# Tuning a nanobody against a Rieske iron-sulfur subunit

The target is the Rieske iron-sulfur subunit of the cytochrome bc1 complex from Nocardioidaceae, a protein involved in respiratory electron transfer. The binding site is a patch of strands and loops that includes the target's C-terminal end, and the binder is a 114-residue nanobody.

Target sequence: MPAKATRRTVLRGALLTGAVMPVLAACGAEDDTSSPSGESTAGGEVIASTDDVPEGGGLIVEDSEVVITQPKAGTFLGFTSICTHQGCQVAEVADGSINCNCHGSKFSIQDGSVVSGPATAPLAEAPLVVSDKEIILA

Starting nanobody: QVQLQESGGGLVQAGGSLRLSCAASGSDFSNDAMGWYRQAPGKQREFVAISWRERTNYAGSVKGRFTISRDNAKNTVYLQMNSLEPEDTAVYYCNVYIGFKHYWGQGTQVTVSA

Folding the sequences together gives this model.
């Protein structure tokens, strides 16, 4: 039955609950201690769309610990989103800088250099690949 | 002075295989991202594969068919292309990414005939 393709997620059915429906699970979803669908092999995982990164600004991708900036139209750069002062996640990109709200450090969207402390080291580069409208962390 | 030289392109029938090589010179690139892009006639250059340290990533259209590898002692990156399709026809460019800049080779033509 083709439904297989969709049911994996099944649960998508997150729907509701009424599982009992005779659906039975067969319907019976008896085996749902599923681990995360592990696509996780070496394979390009898209972390953002270029449309989501403001020109002159940036986008913080917390799950990947990366901040993506677009200092000029069509130029996308990646940096660690972990502040070099004491390891806080940066909180926003505004006015040409990547800002950490823990103690106020700011870093340039152009090259990750420190704009104002207390951090003293720049954000490390995180190489990106841009393919069509997709941004992939190398 | 970064220089990249691709080789290994050519004409091959659909379903066939080719292996591209890119010799890099001018620096030690062991810690830099190196990869492959391609450009078909009338289209923009598109990503194919990249290698950075212990990581590799591929465009969805080539995943499972293409494999990137590198030999840091020779400053060389390779692209093994299997199960080629006519849609893979393009000029393939080697790339190294250093200091927020991309450096490109001259390209090598790959043509896949039906």
């Amino acid at each position: 039955m083709p439904a297989k393709a969709t049911r994996r997620t099944v649960l998508r059915g997150a729907l509701l609950t009424g599982a009992v429906m005779p659906v039975l699970a067969a319907c019976g979803a008896e085996d749902d201690t599923s681990s995360p669908s592990g696509e996780s092999t070496a394979g390009g995982e898209v972390i953002a769309s270029t449309d989501d990164v403001p020109e002159g600004g940036g986008l913080i991708v917390e799950d990947s610990e990366v901040v993506i900036t677009q200092p000029k139209a069509g130029t996308f750069l990646g940096f660690t989103s972990i502040c070099t002062h004491q390891g806080c996640q940066v909180a926003e990109v505004a006015d040409g800088s990547i800002n950490c709200n823990c103690h106020g450090s700011k870093f340039s969207i152009q090259d990750g250099s420190v704009v104002s402390g207390p951090a003293t080291a720049p954000l490390a580069e995180a190489p990106l690949v841009v393919s069509d409208k997709e941004i992939i962390l190398a | 002075q970064v220089q990249l030289q691709e080789s290994g392109g050519g004409l091959v029938q659909a379903g066939g295989s080719l292996r591209l090589s890119c010799a890099a010179s001018g620096s030690d690139f062991s810690n830099d991202a190196m990869g492959w892009y391609r450009q078909a006639p009338g289209k923009q250059r598109e990503f194919v594969a990249i290698s950075w340290r212990e990581r590799t990533n591929y465009a969805g259209s080539v995943k499972g068919r293409f494999t990137i590898s590198r030999d840091n002692a020779k400053n060389t990156v390779y692209l093994q292309m299997n199960s080629l399709e006519p849609e893979d026809t393009a000029v393939y460019y080697c790339n190294v990414y250093i200091g927020f800049k991309h450096y490109w080779g001259q390209g090598t033509q790959v043509t896949v005939s039906a």

Every structure here is a computer model, and every effect on binding is predicted from those models rather than measured. Residues are numbered sequentially along each chain, not by an antibody scheme. Mutations are always in the nanobody, and each variant is built on and compared with the working design, the best one so far.

1. p.Asn57Leu replaces a CDR2 asparagine that hydrogen-bonds to the target backbone at Gly44, Leu137 and Ala138 and rests against Ile136. The mutation is predicted to weaken binding. The variant has no reliable docked position. Leucine's side chain cannot form hydrogen bonds, and this starting arrangement may depend on them.

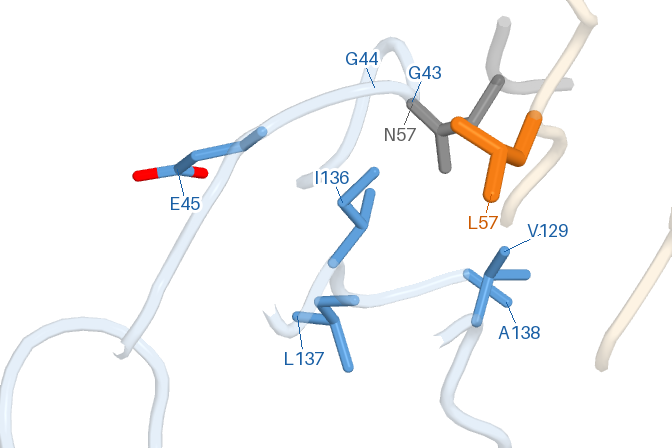
The p.Asn57Leu site near target Gly44, Leu137 and Ala138, with the old side chain gray, the new one orange and target residues blue. Dashes in these pictures mark polar contacts in a single prediction; a bond that most other predictions lack is treated as absent in the text.

2. p.Tyr97Phe removes the hydroxyl from a CDR3 tyrosine that hydrogen-bonds to target Glu125 and lies against both it and Pro127. Predicted affinity comes out behind the working design's. The model cannot place the variant with confidence. Since the ring remains, the hydroxyl probably matters at this stage.

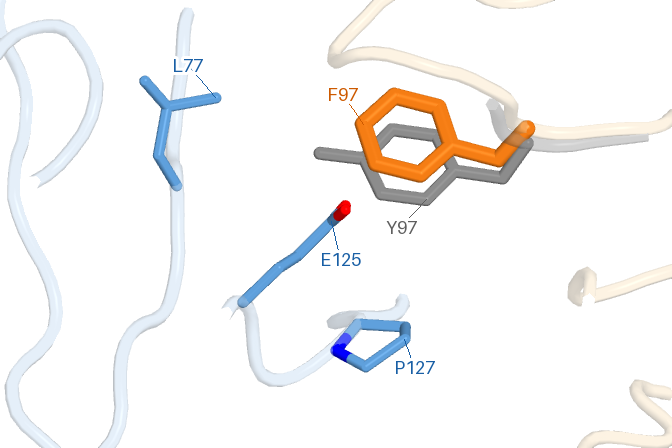
A superposition of p.Tyr97Phe beside target Leu77, Glu125 and Pro127.

3. p.Ile50Pro changes a CDR2 residue that sits on target Val129 and Ala138. The substitution destabilizes the modelled complex, and no dependable pose emerges. Proline lacks a backbone NH and restricts the chain, so it may distort the stretch that presents CDR2.

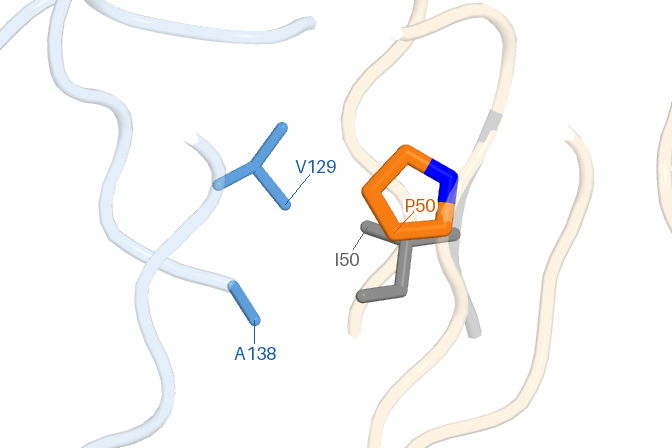
A superposition of p.Ile50Pro beside target Val129 and Ala138.

4. p.Tyr58Arg and p.Tyr97Asn arrive together. The CDR2 tyrosine only grazes target Gly44, while the CDR3 tyrosine holds Glu125 and Pro127. This variant is expected to engage the target less strongly than the working design. Its placement is uncertain. Losing the ring over Pro127 is a plausible cause, but the two mutations cannot be separated.

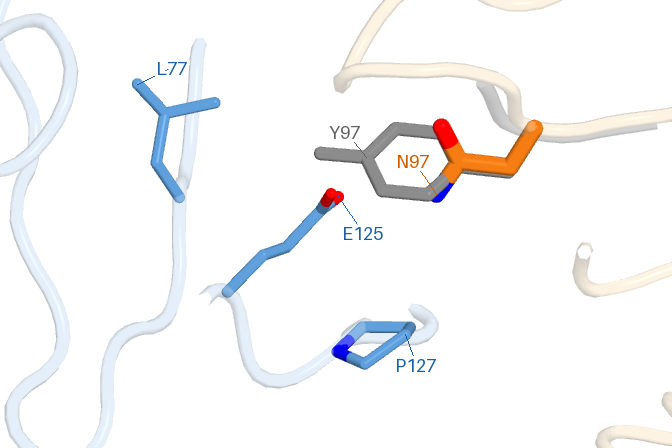
A superposition of p.Tyr97Asn beside target Leu77, Glu125 and Pro127.

5. p.Ile50Asp and p.Trp52Arg put charges in CDR2, where the isoleucine meets target Val129 and Ala138 and the tryptophan covers Pro127 and Ala138. The pair performs worse in the prediction, with no convincing docking. Charged groups are costly to bury against nonpolar side chains, though either mutation could be responsible.

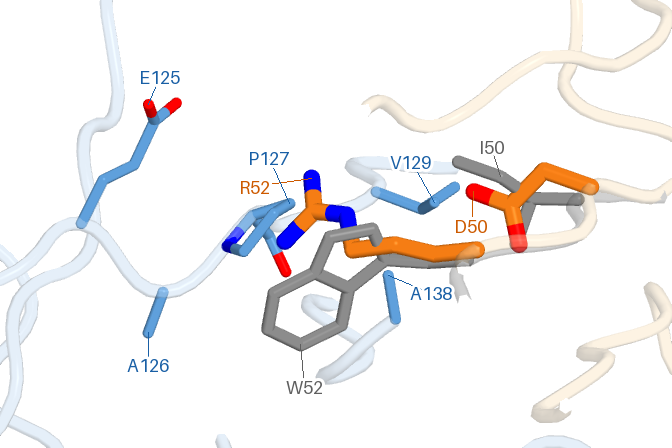
A superposition of p.Ile50Asp and p.Trp52Arg near target Pro127, Val129 and Ala138.

6. p.Asn57Thr swaps the amide that bonds to the backbone of target Gly44, Leu137 and Ala138 for a shorter, branched side chain. The change is computed to disfavor binding, and the pose is unresolved. A hydroxyl probably cannot match the amide's reach or its arrangement of donor and acceptor.

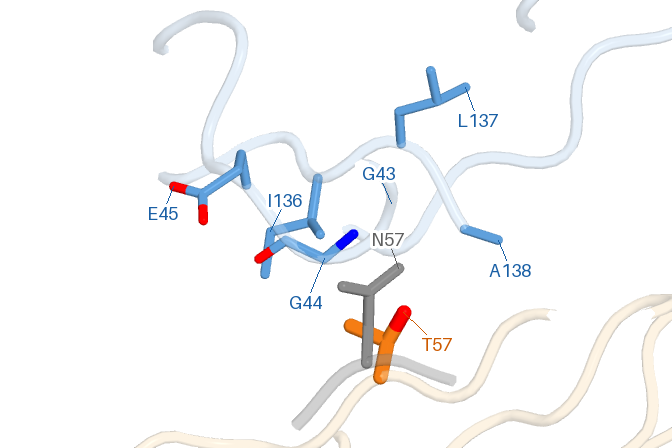
The p.Asn57Thr site near target Gly44, Leu137 and Ala138.

7. p.Asn57Tyr puts an aromatic ring in place of the same backbone-binding amide. It is predicted to weaken binding. No trustworthy complex results, perhaps because tyrosine is bulky for this spot and carries its polar group too far out.

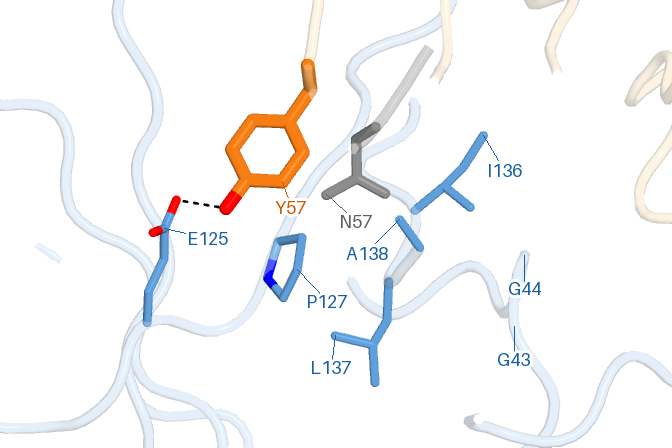
The p.Asn57Tyr site near target Gly44, Ile136, Leu137 and Ala138.

8. p.Arg55Gly strips away a CDR2 side chain that leans on target Ala138 and hydrogen-bonds to its backbone. Computed affinity falls behind, and the model settles on no clear pose. Glycine gives up a long, positively charged hydrogen-bond donor and may also loosen the loop.

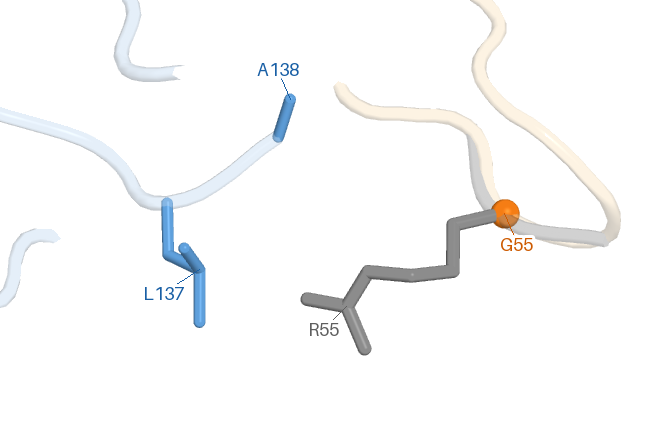
A superposition of p.Arg55Gly beside target Leu137 and Ala138.

9. p.Ile50Val trims one carbon from the side chain resting on target Val129 and Ala138. The modelled complex is greatly stabilized, and this becomes the working design. Valine keeps both contacts, while the nanobody's Asn57 now bonds to the backbone of target Glu45 in place of Gly44. A smaller side chain that is still branched and nonpolar may let CDR2 settle more comfortably.

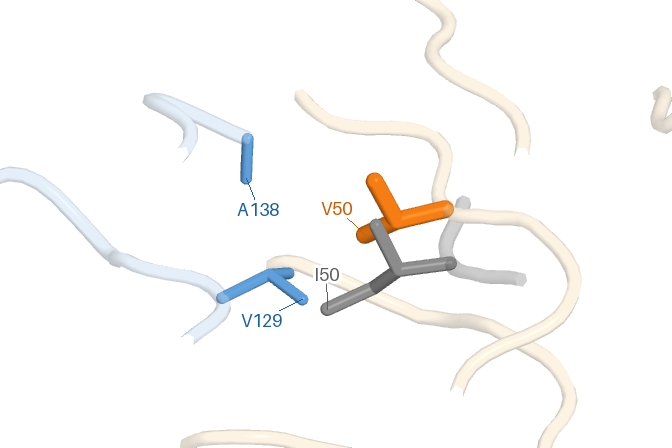
The p.Ile50Val site beside target Val129 and Ala138.

10. p.Asn57Leu returns on the Val50 background, where the asparagine bonds to the backbone of target Glu45, Leu137 and Ala138 and touches Ile136. The variant is predicted to engage the target far less strongly. It cannot be docked reliably, suggesting that this arrangement also relies on the amide.

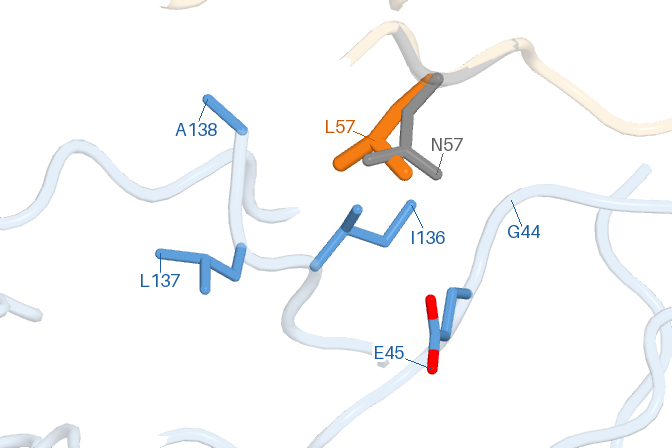
A superposition of p.Asn57Leu near target Glu45, Leu137 and Ala138.

11. p.Asn57Asp keeps the shape of the residue bonded to target Glu45, Leu137 and Ala138 but makes it acidic. In the model it performs far worse than the working design, with no credible pose. Aspartate cannot donate hydrogen bonds to backbone carbonyls, and nearby Glu45 may repel it.

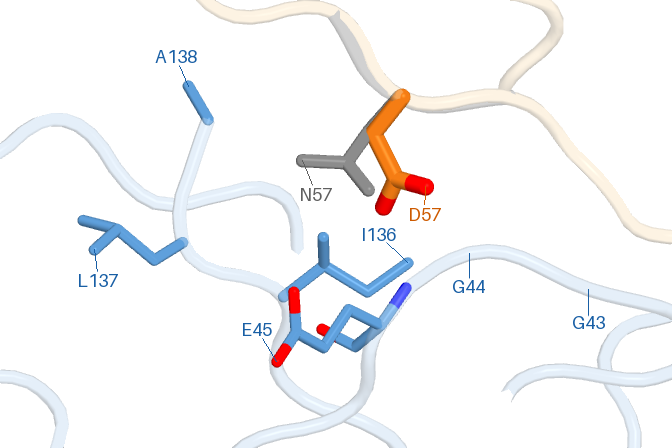
A superposition of p.Asn57Asp near target Glu45, Leu137 and Ala138.

12. p.Tyr97Val shrinks the CDR3 tyrosine, which now lies against target Glu125 and Pro127 without its earlier hydrogen bond. The prediction is that this disfavors binding. Valine only brushes Glu125 and leaves Pro127. The nanobody's Lys63 gains a hydrogen bond to the backbone of target Ala42, but that apparently does not make up for the ring.

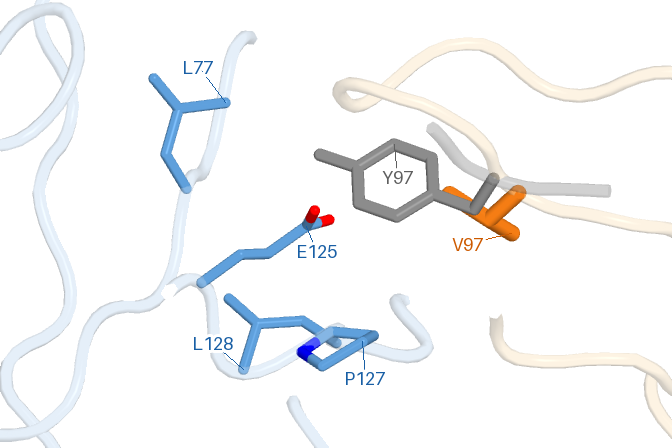
The p.Tyr97Val site beside target Glu125 and Pro127.

13. p.Arg55Lys keeps the positive charge on a residue that now touches target Leu137 and Ala138 and bonds to their backbone. It is predicted to improve binding and joins Val50 in the working design. The nanobody shifts, and lysine bonds to the backbone of target Asp63 while lying along Ser64 and Glu65, an acidic stretch that should suit it. The nanobody's Trp52 leaves target Ala138 for Val66 and Phe79, its Phe47 picks up Ala138, and both Phe47 and Val50 lose Val129. The gain may owe as much to this repacking as to lysine itself.

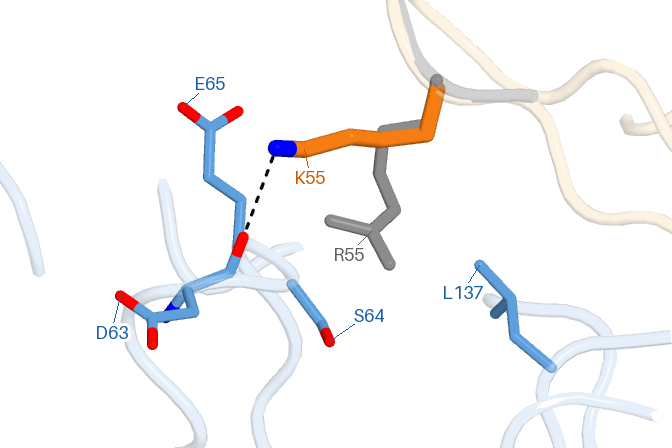
A superposition of p.Arg55Lys near target Asp63, Ser64, Glu65 and Leu137.

14. p.Asn57Leu is tried in the shifted pose, where the asparagine bonds only to the backbone of target Leu137. Expected affinity comes out far behind. The variant has no well-defined placement, so even this reduced polar anchor seems hard to give up with no other change.

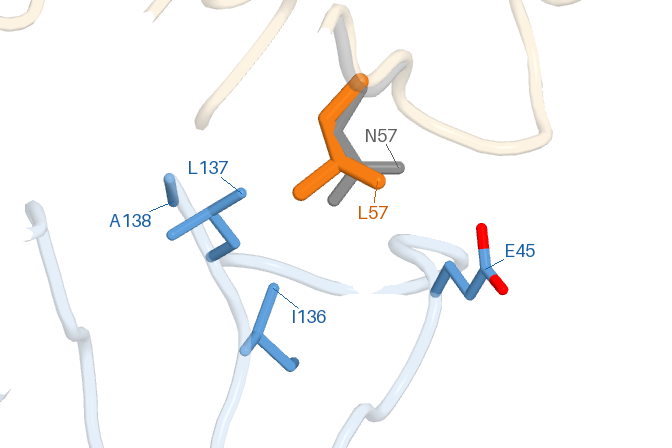
A superposition of p.Asn57Leu near target Glu45, Ile136 and Leu137.

15. p.Gly99Lys adds a positive side chain to a CDR3 glycine whose backbone hydrogen-bonds to target Glu125. The mutation destabilizes the predicted complex. Lysine makes only glancing contact with Glu125 despite their opposite charges, and the backbone bond disappears. Glycine probably allows a close approach or loop shape that lysine does not.

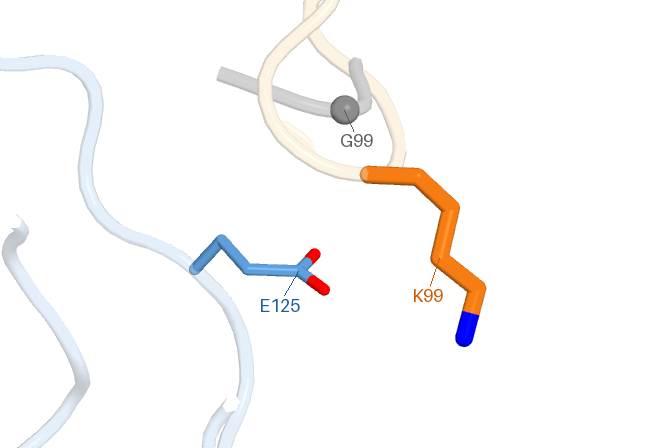
The p.Gly99Lys site beside target Glu125.

16. p.Asn57Leu is paired with p.His102Phe. The asparagine bonds to the backbone of target Leu137, and the CDR3 histidine just skims Val129 and Ala138. This variant is predicted to engage the target more strongly than the working design, and both mutations are kept. The pose shifts, setting Leu57 against target Glu45 and Leu137, and Phe102 on Pro127 and Val129. The nanobody's Phe47 gains target Gly43, while its Gly60 loses a backbone hydrogen bond to that residue. Leucine alone does far worse on this background, so phenylalanine's nonpolar contacts likely support a pose that accommodates it. Without a variant carrying p.His102Phe alone, we cannot tell whether leucine itself helps.

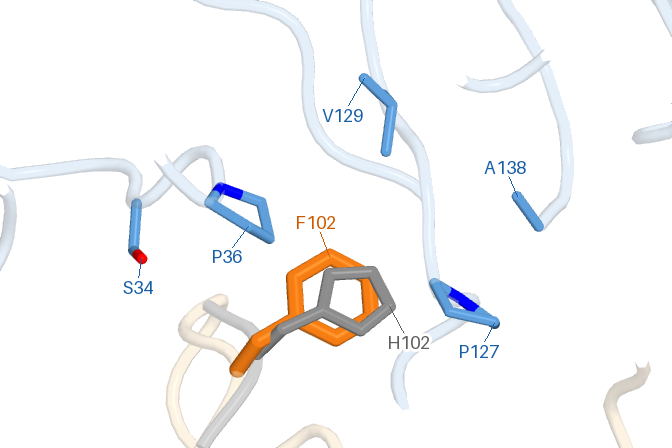
A superposition of p.His102Phe near target Pro127, Val129 and Ala138.

The best design overall carries p.Ile50Val, p.Arg55Lys, p.Asn57Leu and p.His102Phe. It is predicted to bind far better than the starting nanobody, with a confidently modelled interface.

Final nanobody: QVQLQESGGGLVQAGGSLRLSCAASGSDFSNDAMGWYRQAPGKQREFVAVSWREKTLYAGSVKGRFTISRDNAKNTVYLQMNSLEPEDTAVYYCNVYIGFKFYWGQGTQVTVSA

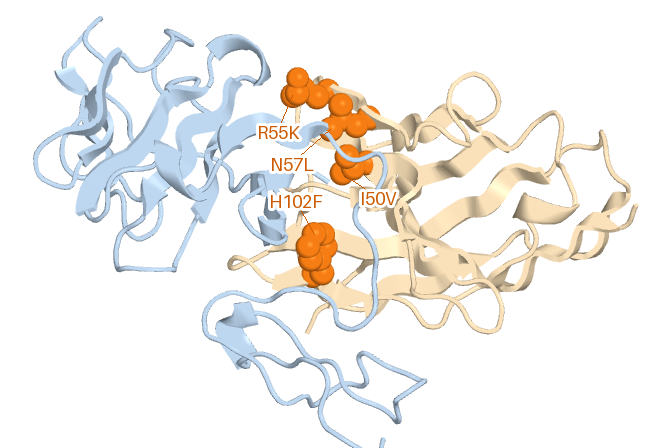
The final complex, with the target pale blue, the nanobody pale orange and the side chains that differ from the start as orange spheres.

## What the predictions favor

The predictions favor aromatic cover around target Pro127, supplied by the nanobody's Trp52, Tyr97 and Phe102, with Ala33 alongside. Trp52 also reaches target Val66 and Phe79, and Phe102 covers Val129. The nanobody's Phe100 lies across target Leu77, Phe79 and Asp111, and the backbone at Gly99 and Phe100 hydrogen-bonds to target Glu125.

Around this core, the nanobody's Arg53 bonds to target Thr80. Its framework residues Tyr37, Gln44, Arg45 and Phe47 hold the target loop from Gly38 to Gly44, partly through backbone pairing with Ser40. These contacts appear in the final model but are not tested by mutation.

In CDR2, the models prefer a small, branched, nonpolar residue at 50, facing target Ala138. Lysine is favored at 55, although its contacts around target Asp63 do not persist in the final pose. Position 57 depends on context: asparagine is preferred while it anchors to the target backbone, and leucine is favored only in company with Phe102.

The predictions argue against proline at 50, charges at 50 and 52 together, glycine at 55, and threonine, tyrosine or aspartate at 57. They also favor leaving Tyr97 and Gly99 as they are.